Designing a minibinder against a protein adenylyltransferase

A phenylalanine on one of the target's helices sits at the centre of this site, flanked by a leucine and an isoleucine, with acidic residues at the rim. The target is a protein adenylyltransferase, possibly just one domain of it, and the binder is a helical protein of 89 residues. All structures and binding effects here are computed, not measured, and may be mistaken.

Target sequence: MIQKTNLNEVESIMKKLKESMAILRDKYNVKNLEIFGSYVRGEQKMRSDLDILVEFTETIDLFKYIELENYMGEILGVKVDLVMKDTLKPRIKDRILNEAIPV

Starting binder: MNEEDIKIDAEEVVLKVVEIVKKLSEEEFEKLLDRMIKLAEKYKKQGGAEDLKITEYETIVMKELLKNDWQNADEELIQKAIEILRKLQ

Backbone model:
């Protein structure tokens, strides 16, 4: 069941991500971000990772990918599990895309 | 895979890796290397496989640096790492 504090947390996360989009696009080649998983379903625990689905405008090396994941965690104050949309297997991709919320 | 996508500037890769790792403790460096290897394995089957060649070179450089004084890498160590990559191409 979703708690009222969970809604405020998601709204705060979305606001911070939207405010950071210029940096994410310029420095990290981010094309699109979406939130999915426990945070979207209101099932997150205090130590839940925030699941973020990412698309890039062009191929990014894994140093920058890890740097981006860490940067997002720092600005959001939660551990981020960054997932590349193009790497998802078809059946899993359908489930994730049905719940994902675009930033 | 085309030939232009495989061509890698060894010096650019080595200098990039040196800058990234020079401020890391041994524990932080080992954690980063492990994370890169696991991510590369996870994404090997997708379009990222063509771009993973750069990551392979980066991890080779990281492993060489970890054997040495990576935080104070001198020109000799840097040139050694460059030569290692050039022999792979």
């Amino acid at each position: 069941m979703i708690q009222k504090t969970n809604l405020n947390e998601v709204e705060s996360i979305m606001k911070k991500l939207k405010e950071s989009m210029a940096i994410l696009r310029d420095k990290y080649n981010v094309k699109n971000l979406e939130i999915f998983g426990s945070y979207v379903r209101g099932e997150q625990k205090m130590r839940s990772d925030l699941d973020i689905l990412v698309e890039f405008t062009e191929t990014i090396d894994l140093f920058k990918y890890i740097e981006l994941e860490n940067y997002m965690g720092e600005i959001l104050g939660v551990k981020v599990d960054l997932v590349m949309k193009d790497t998802l297997k078809p059946r899993i991709k359908d489930r994730i895309l049905n719940e994902a919320i675009p930033v | 895979m085309n030939e232009e996508d495989i061509k890698i500037d060894a010096e650019e890769v080595v200098l990039k890796v040196v800058e990234i790792v020079k401020k890391l403790s041994e524990e932080e460096f080992e954690k980063l290397l492990d994370r890169m290897i696991k991510l590369a394995e996870k994404y090997k089957k997708q379009g990222g496989a063509e771009d993973l060649k750069i990551t392979e070179y980066e991890t080779i450089v990281m492993k060489e640096l970890l054997k040495n004084d990576w935080q104070n890498a001198d020109e000799e160590l840097i040139q050694k790492a460059i030569e290692i990559l050039r022999k792979l191409q």

At the start, binder residues K16, V17 and I20 on helix 1, L32 and M36 on helix 2, and E58 and M62 on helix 3 surround the target's F63. Helix 2 also runs past target I66, L62 and Y65 toward M84 and T87. Each step mutates the running best binder and is compared with it, and mutations carry forward only when the step ranks better.

1. What does I20L + M62E do to the starting design? It ranks far worse. Binder I20 and M62 both rest against target F63, and the variant has no reliable pose to inspect. Placing a charge beside that ring is a plausible cost, but the two mutations cannot be judged separately.

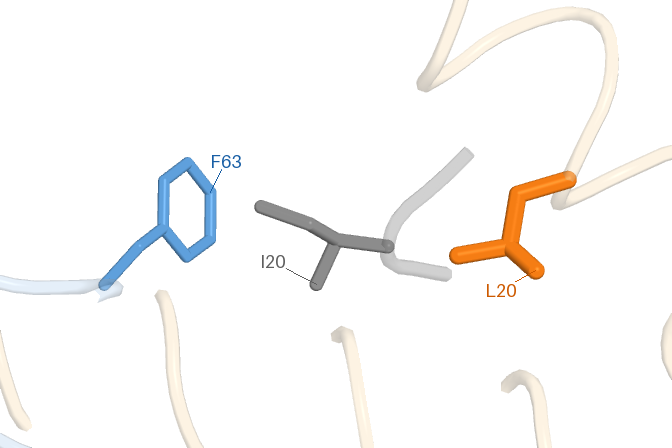
I20L is overlaid on the earlier pose beside target F63, with the old side chain gray, the new one orange and the target blue. Each close-up shows one of several predicted models, with close polar atoms joined by dashes; the description keeps to bonds found in a majority of the models.

2. How does Q46Y, at the end of helix 2, compare? It scores below the start. The glutamine touches target T87, whereas the tyrosine variant cannot be placed with confidence, so the contacts leave the decline unexplained.

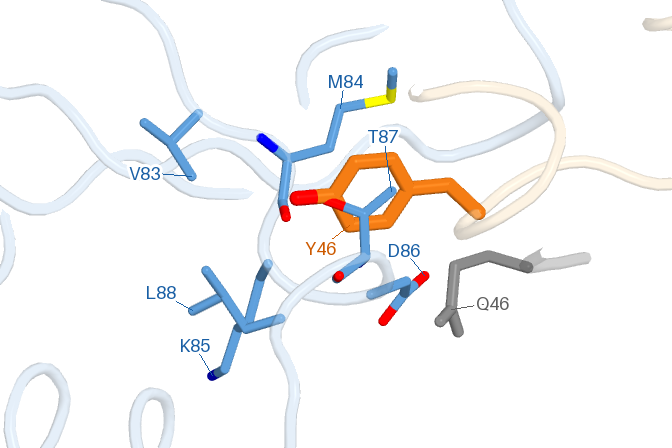
Q46Y is overlaid on the earlier pose near the target stretch from V83 to L88.

3. What follows from K16A + D51L? The pair is expected to reduce affinity. Binder K16 forms a salt bridge with target D61 and touches F63, while D51 on helix 3 meets target T59. Alanine has no polar group to offer D61, which may matter, but the new pose is uncertain and either mutation could be responsible.

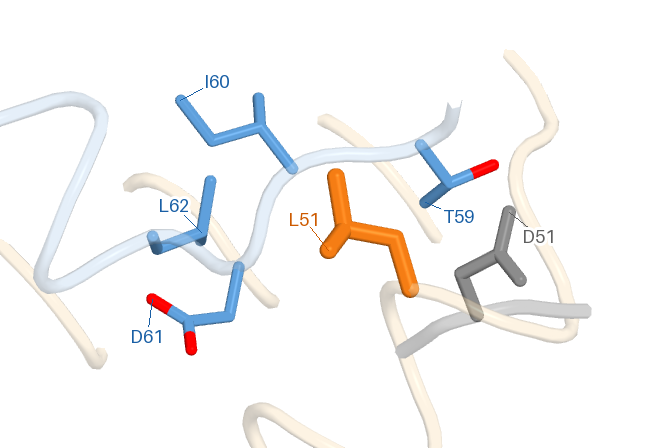
D51L is superimposed on the earlier pose beside target T59, I60, D61 and L62.

4. What about two tyrosines, R35Y + E58Y? This variant is far less likely to bind, by the model. R35 on binder helix 2 lies against target I66 and pairs with E69, and binder E58 borders target F63. No dependable pose emerges, so a lost salt bridge and added bulk are only possible causes.

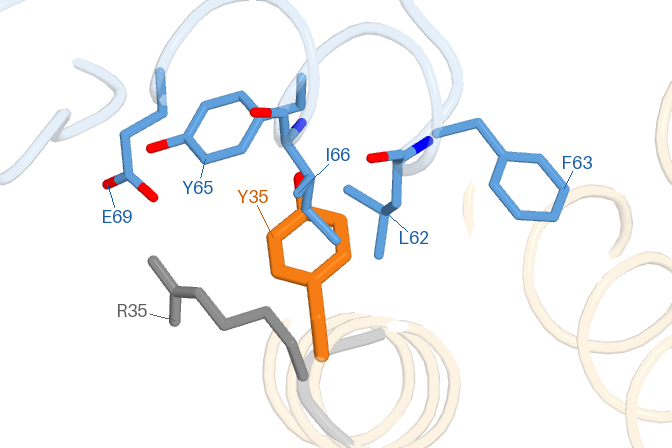
R35Y is overlaid on the earlier pose with target L62, F63, Y65, I66 and E69.

5. How does K16N fare alone? It ranks worse, and the start remains the running best. Asparagine is shorter than lysine and uncharged, so it cannot keep the salt bridge to target D61. That link may matter in this background, though the variant's placement is too uncertain to tell.

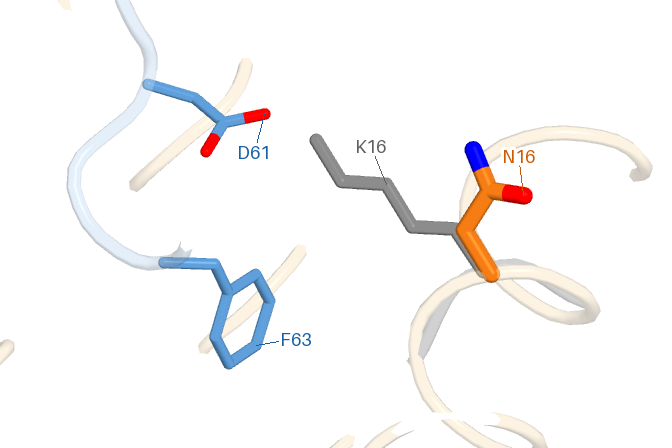
K16N is superimposed on the earlier pose next to target D61 and F63.

6. What happens with I20N + Y43F? The pair ranks better and becomes the running best. Binder N20 still touches target F63. On helix 2, Y43 met target M84 and T87, whereas F43 lies against L62, Y65 and M84. Binder K16 also settles against target D61. Dropping the hydroxyl may suit the ring to this nonpolar patch, but neither mutation is tested alone.

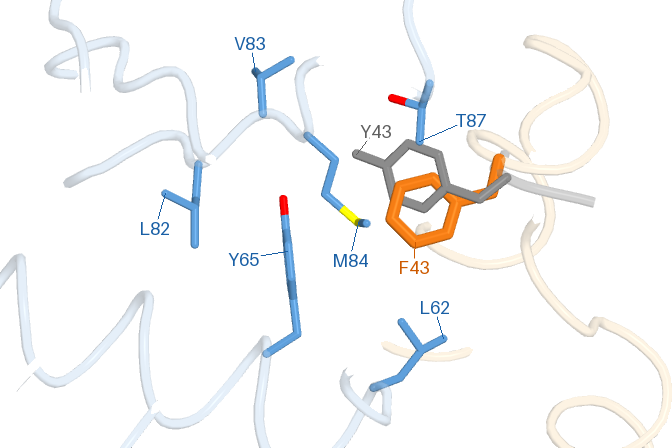
Y43F is shown among target L62, Y65, M84 and T87.

7. Does I54K, on helix 3, change the ranking? It ranks about the same and is not kept. Neither side chain holds a steady contact with the target, which probably explains why a charge is tolerated at this stage.

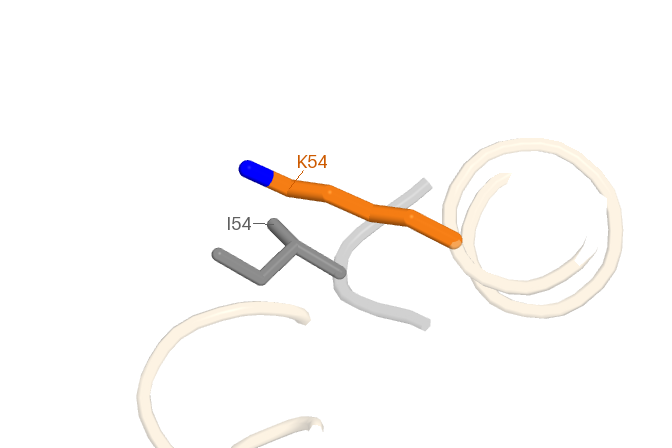
I54K is shown with no target residue near enough to draw.

8. What is the effect of E58Q? It is expected to enhance affinity greatly, and it joins the running best. Both side chains touch target F63 and are similar in size, so the likely benefit is removing a negative charge beside a nonpolar ring. Elsewhere, binder K42 gains a salt bridge to target E69, binder K44 a backbone hydrogen bond to target K89, and binder I54 a contact with target L62.

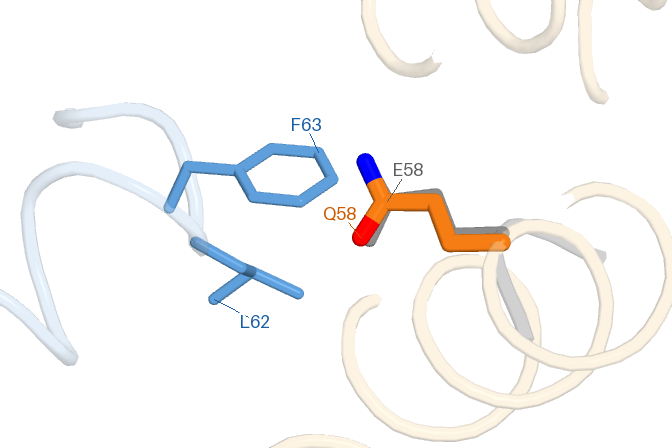
E58Q appears beside target L62 and F63, with the old binder overlaid on the new pose.

9. How does V17W, on helix 1, turn out? It scores far below the running best. Tryptophan touches target F63 as valine did, and binder V21 now reaches that ring too. However, binder K16 no longer lies against target D61 and F63, and binder F43 trades target L62 for Y65. The large indole seems to disturb a close fit.

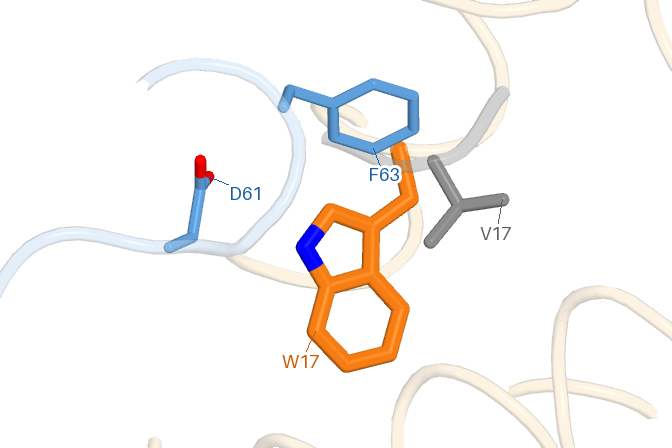
V17W appears near target D61 and F63, with the old binder overlaid on the new pose.

10. Where does R35H rank? It is about level with the running best, so R35 stays. Arginine makes a salt bridge to target E69 and a hydrogen bond to N70, while histidine hydrogen-bonds to E69. Both cover target I66, suggesting that this cover plus a polar link is enough.

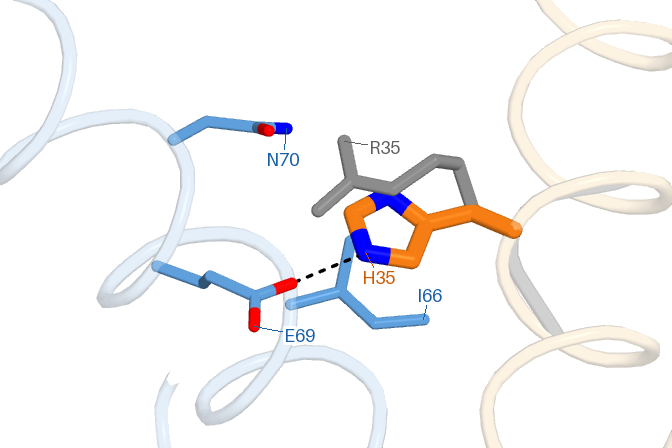
R35H is shown with target I66, E69 and N70.

11. What comes of N20F + G48K? The variant is expected to be a much weaker binder. Binder N20 borders target F63, and G48, in the loop after helix 2, forms a backbone-to-backbone hydrogen bond with target T87. Phenylalanine might crowd F63, or lysine might strain a turn suited to glycine, but there is no trustworthy pose to decide between them.

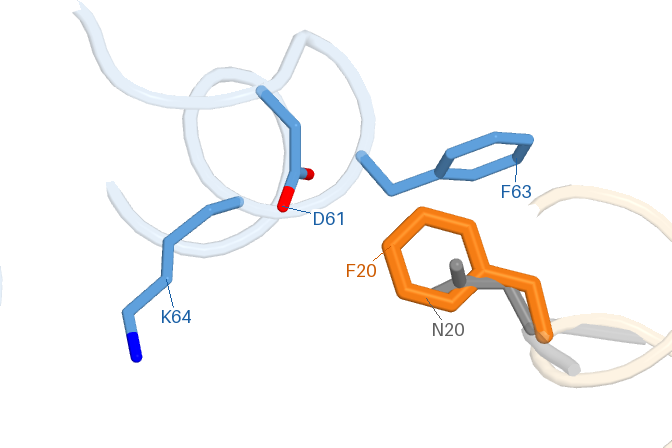
N20F is overlaid on the earlier pose near target D61, F63 and K64.

12. What does an aromatic ring do in Q58F? The design scores about the same, and Q58 is retained. Phenylalanine keeps the contact with target F63 and adds L62, but binder L39 and T55 let go of L62, and binder K44 loses its bond to target K89. Gains and losses may cancel, and the result fits the idea that being uncharged matters most at position 58.

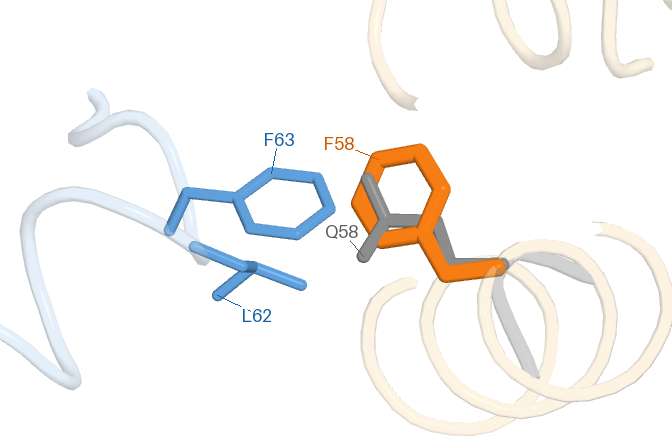
Q58F is shown against target L62 and F63.

13. How does the loop mutation G47D fare? It ranks far worse. The glycine only grazes target T87 and K89. Aspartate rests against K89, but the backbone hydrogen bonds from binder K44 and Q46 to target K89, and from binder G48 to target T87, all disappear. Glycine probably permits the loop shape these bonds need.

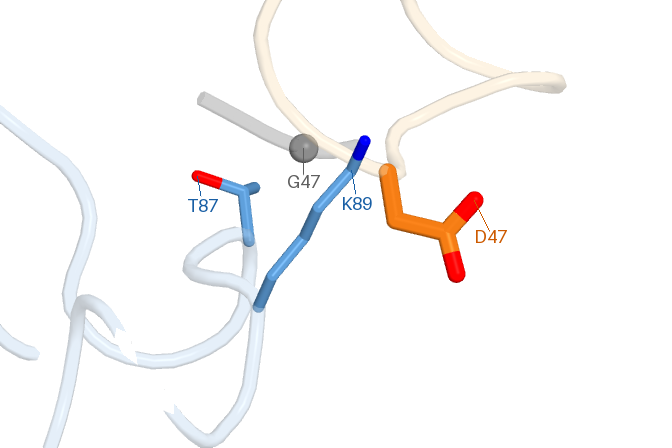
G47D is shown beside target T87 and K89.

14. What if helix 2 carries M36F + L39V? By the model, binding becomes far less likely. Binder F36 keeps target F63 and I66 and adds L62, while V39, like the leucine, meets target L62, Y65 and I66. Yet binder K44, I54 and M62 lose their hold on target K89, L62 and F63, respectively. The altered shapes may unseat neighbouring parts of the binder, though each mutation's share is unknown.

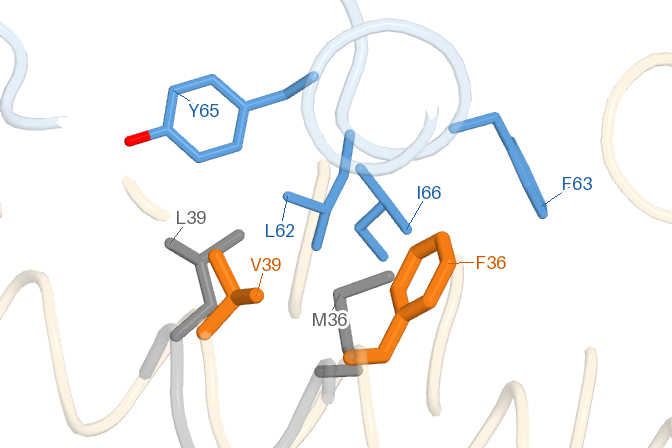
M36F and L39V are shown with target L62, F63, Y65 and I66.

15. What results from Q46E + T55Y? The pair is expected to reduce affinity sharply. On helix 3, T55 touched only target L62, whereas Y55 spreads across T59 to L62 and M84 and hydrogen-bonds to the I60 backbone. The pose shifts, position 46 loses its backbone bond to target K89, and binder R35 and K42 lose their links to target N70 and E69, respectively. The tyrosine's new contacts apparently cannot offset the pair's wider disruption.

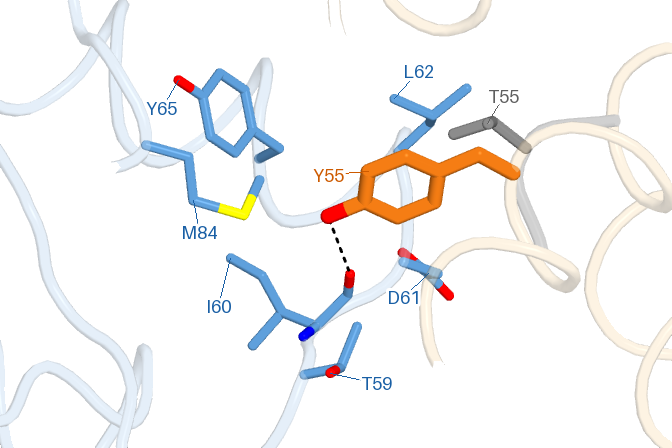
T55Y appears with target T59 to L62, Y65 and M84, with the old binder overlaid on the new pose.

16. Does K45Q, late in helix 2, make a difference? The ranking is essentially unchanged, and K45 stays. Both side chains merely brush target K89 and I92, so there seems little to gain or lose.

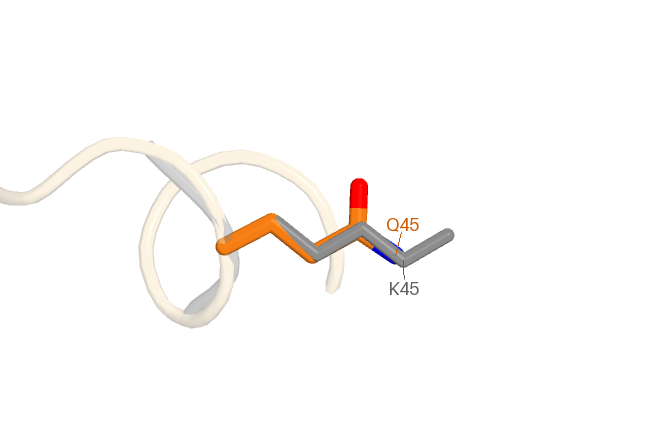
K45Q is shown with no target residue within drawing range.

17. What does one extra carbon do in V17L? The variant scores far below the running best. Valine sits against target F63, and with leucine the binder has no well-defined placement. Together with V17W, this suggests that position 17 has little spare room.

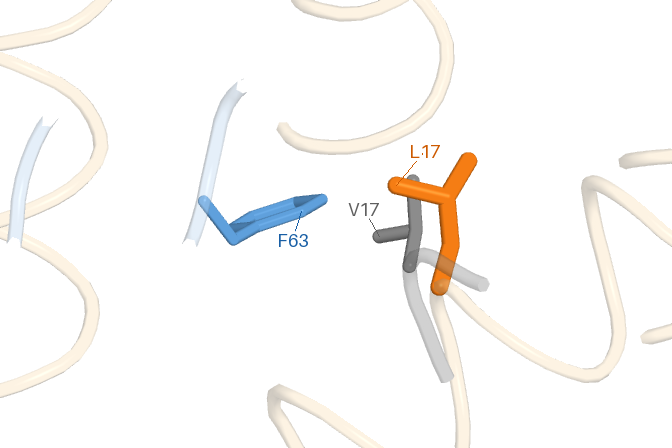
V17L is superimposed on the earlier pose beside target F63.

18. How does K16N + Q46Y fare in the present background? It is expected to be a stronger binder and becomes the running best. Binder N16 replaces the salt bridge to target D61 with a hydrogen bond and still touches F63. Binder Y46 keeps the backbone bond to target K89 and reaches the nonpolar V83, L88, I92 and I96, although binder L39 loses target L62. Each mutation ranked worse alone in the starting design. The intervening changes may have positioned the binder to use them, or they may depend on each other.

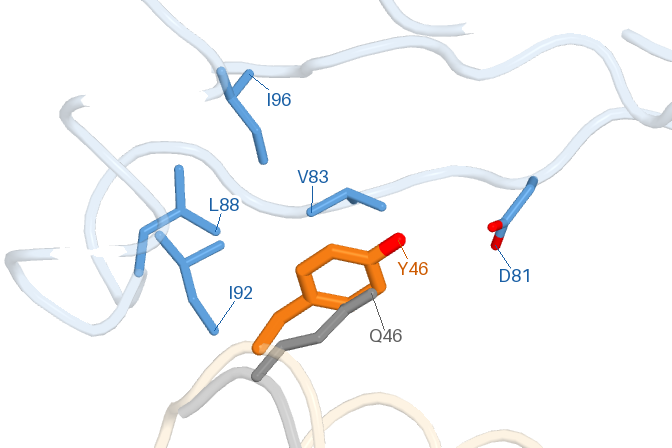
Q46Y is shown among target D81, V83, L88, I92 and I96.

19. What does L39E do on helix 2? It ranks worse and is dropped. Leucine lies against target Y65 and I66, whereas glutamate keeps only I66 and brings its charge close to target E69. Binder M62 also loses target F63. Repulsion and poorer nonpolar contact are the likely costs.

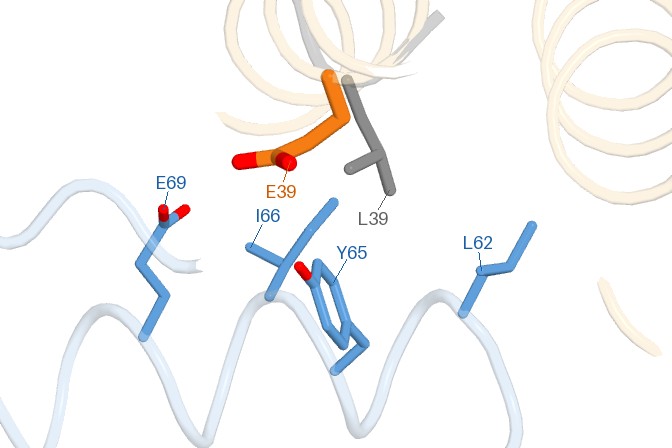
L39E is shown near target L62, Y65, I66 and E69.

The overall best is the design from step 18, which carries K16N + I20N + Y43F + Q46Y + E58Q. It ranks far better than the start, and its interface is predicted with confidence.

Final binder: MNEEDIKIDAEEVVLNVVENVKKLSEEEFEKLLDRMIKLAEKFKKYGGAEDLKITEYQTIVMKELLKNDWQNADEELIQKAIEILRKLQ

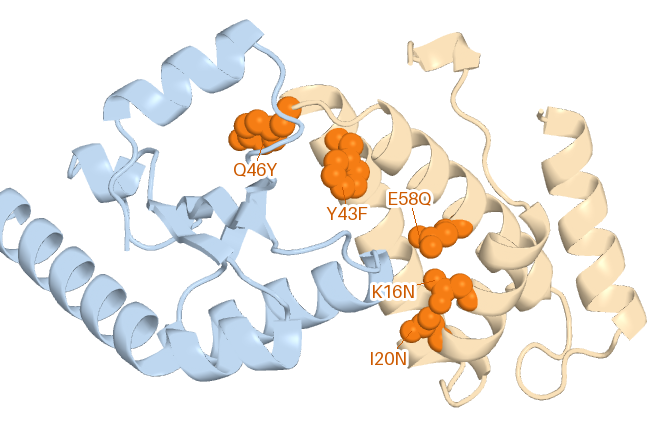
The final complex is shown with the target pale blue, the binder pale orange and the side chains that differ from the start as orange spheres.

What does this target want from a binder? The predictions favor a snug, uncharged enclosure for target F63, built from binder N16, V17, N20, L32, M36, Q58 and M62. Position 17 does best as the small valine, and position 58 as a neutral residue, either glutamine or phenylalanine. Along helix 2, they favor leucine at 39 against target Y65 and I66. In the best combination, binder F43 covers target L62 and M84, and binder Y46 covers target V83, L88, I92 and I96.

At the rim, the favored partners are polar: binder N16 for target D61, arginine or histidine at 35 for target E69, and binder K42 for target E69 and D81. Glycine at 47, and perhaps at 48, appears to support the backbone bonds to target T87 and K89. The predictions argue against acidic side chains facing target F63 or E69, extra bulk at binder position 17, and new contacts gained at the expense of the loop's hydrogen bonds.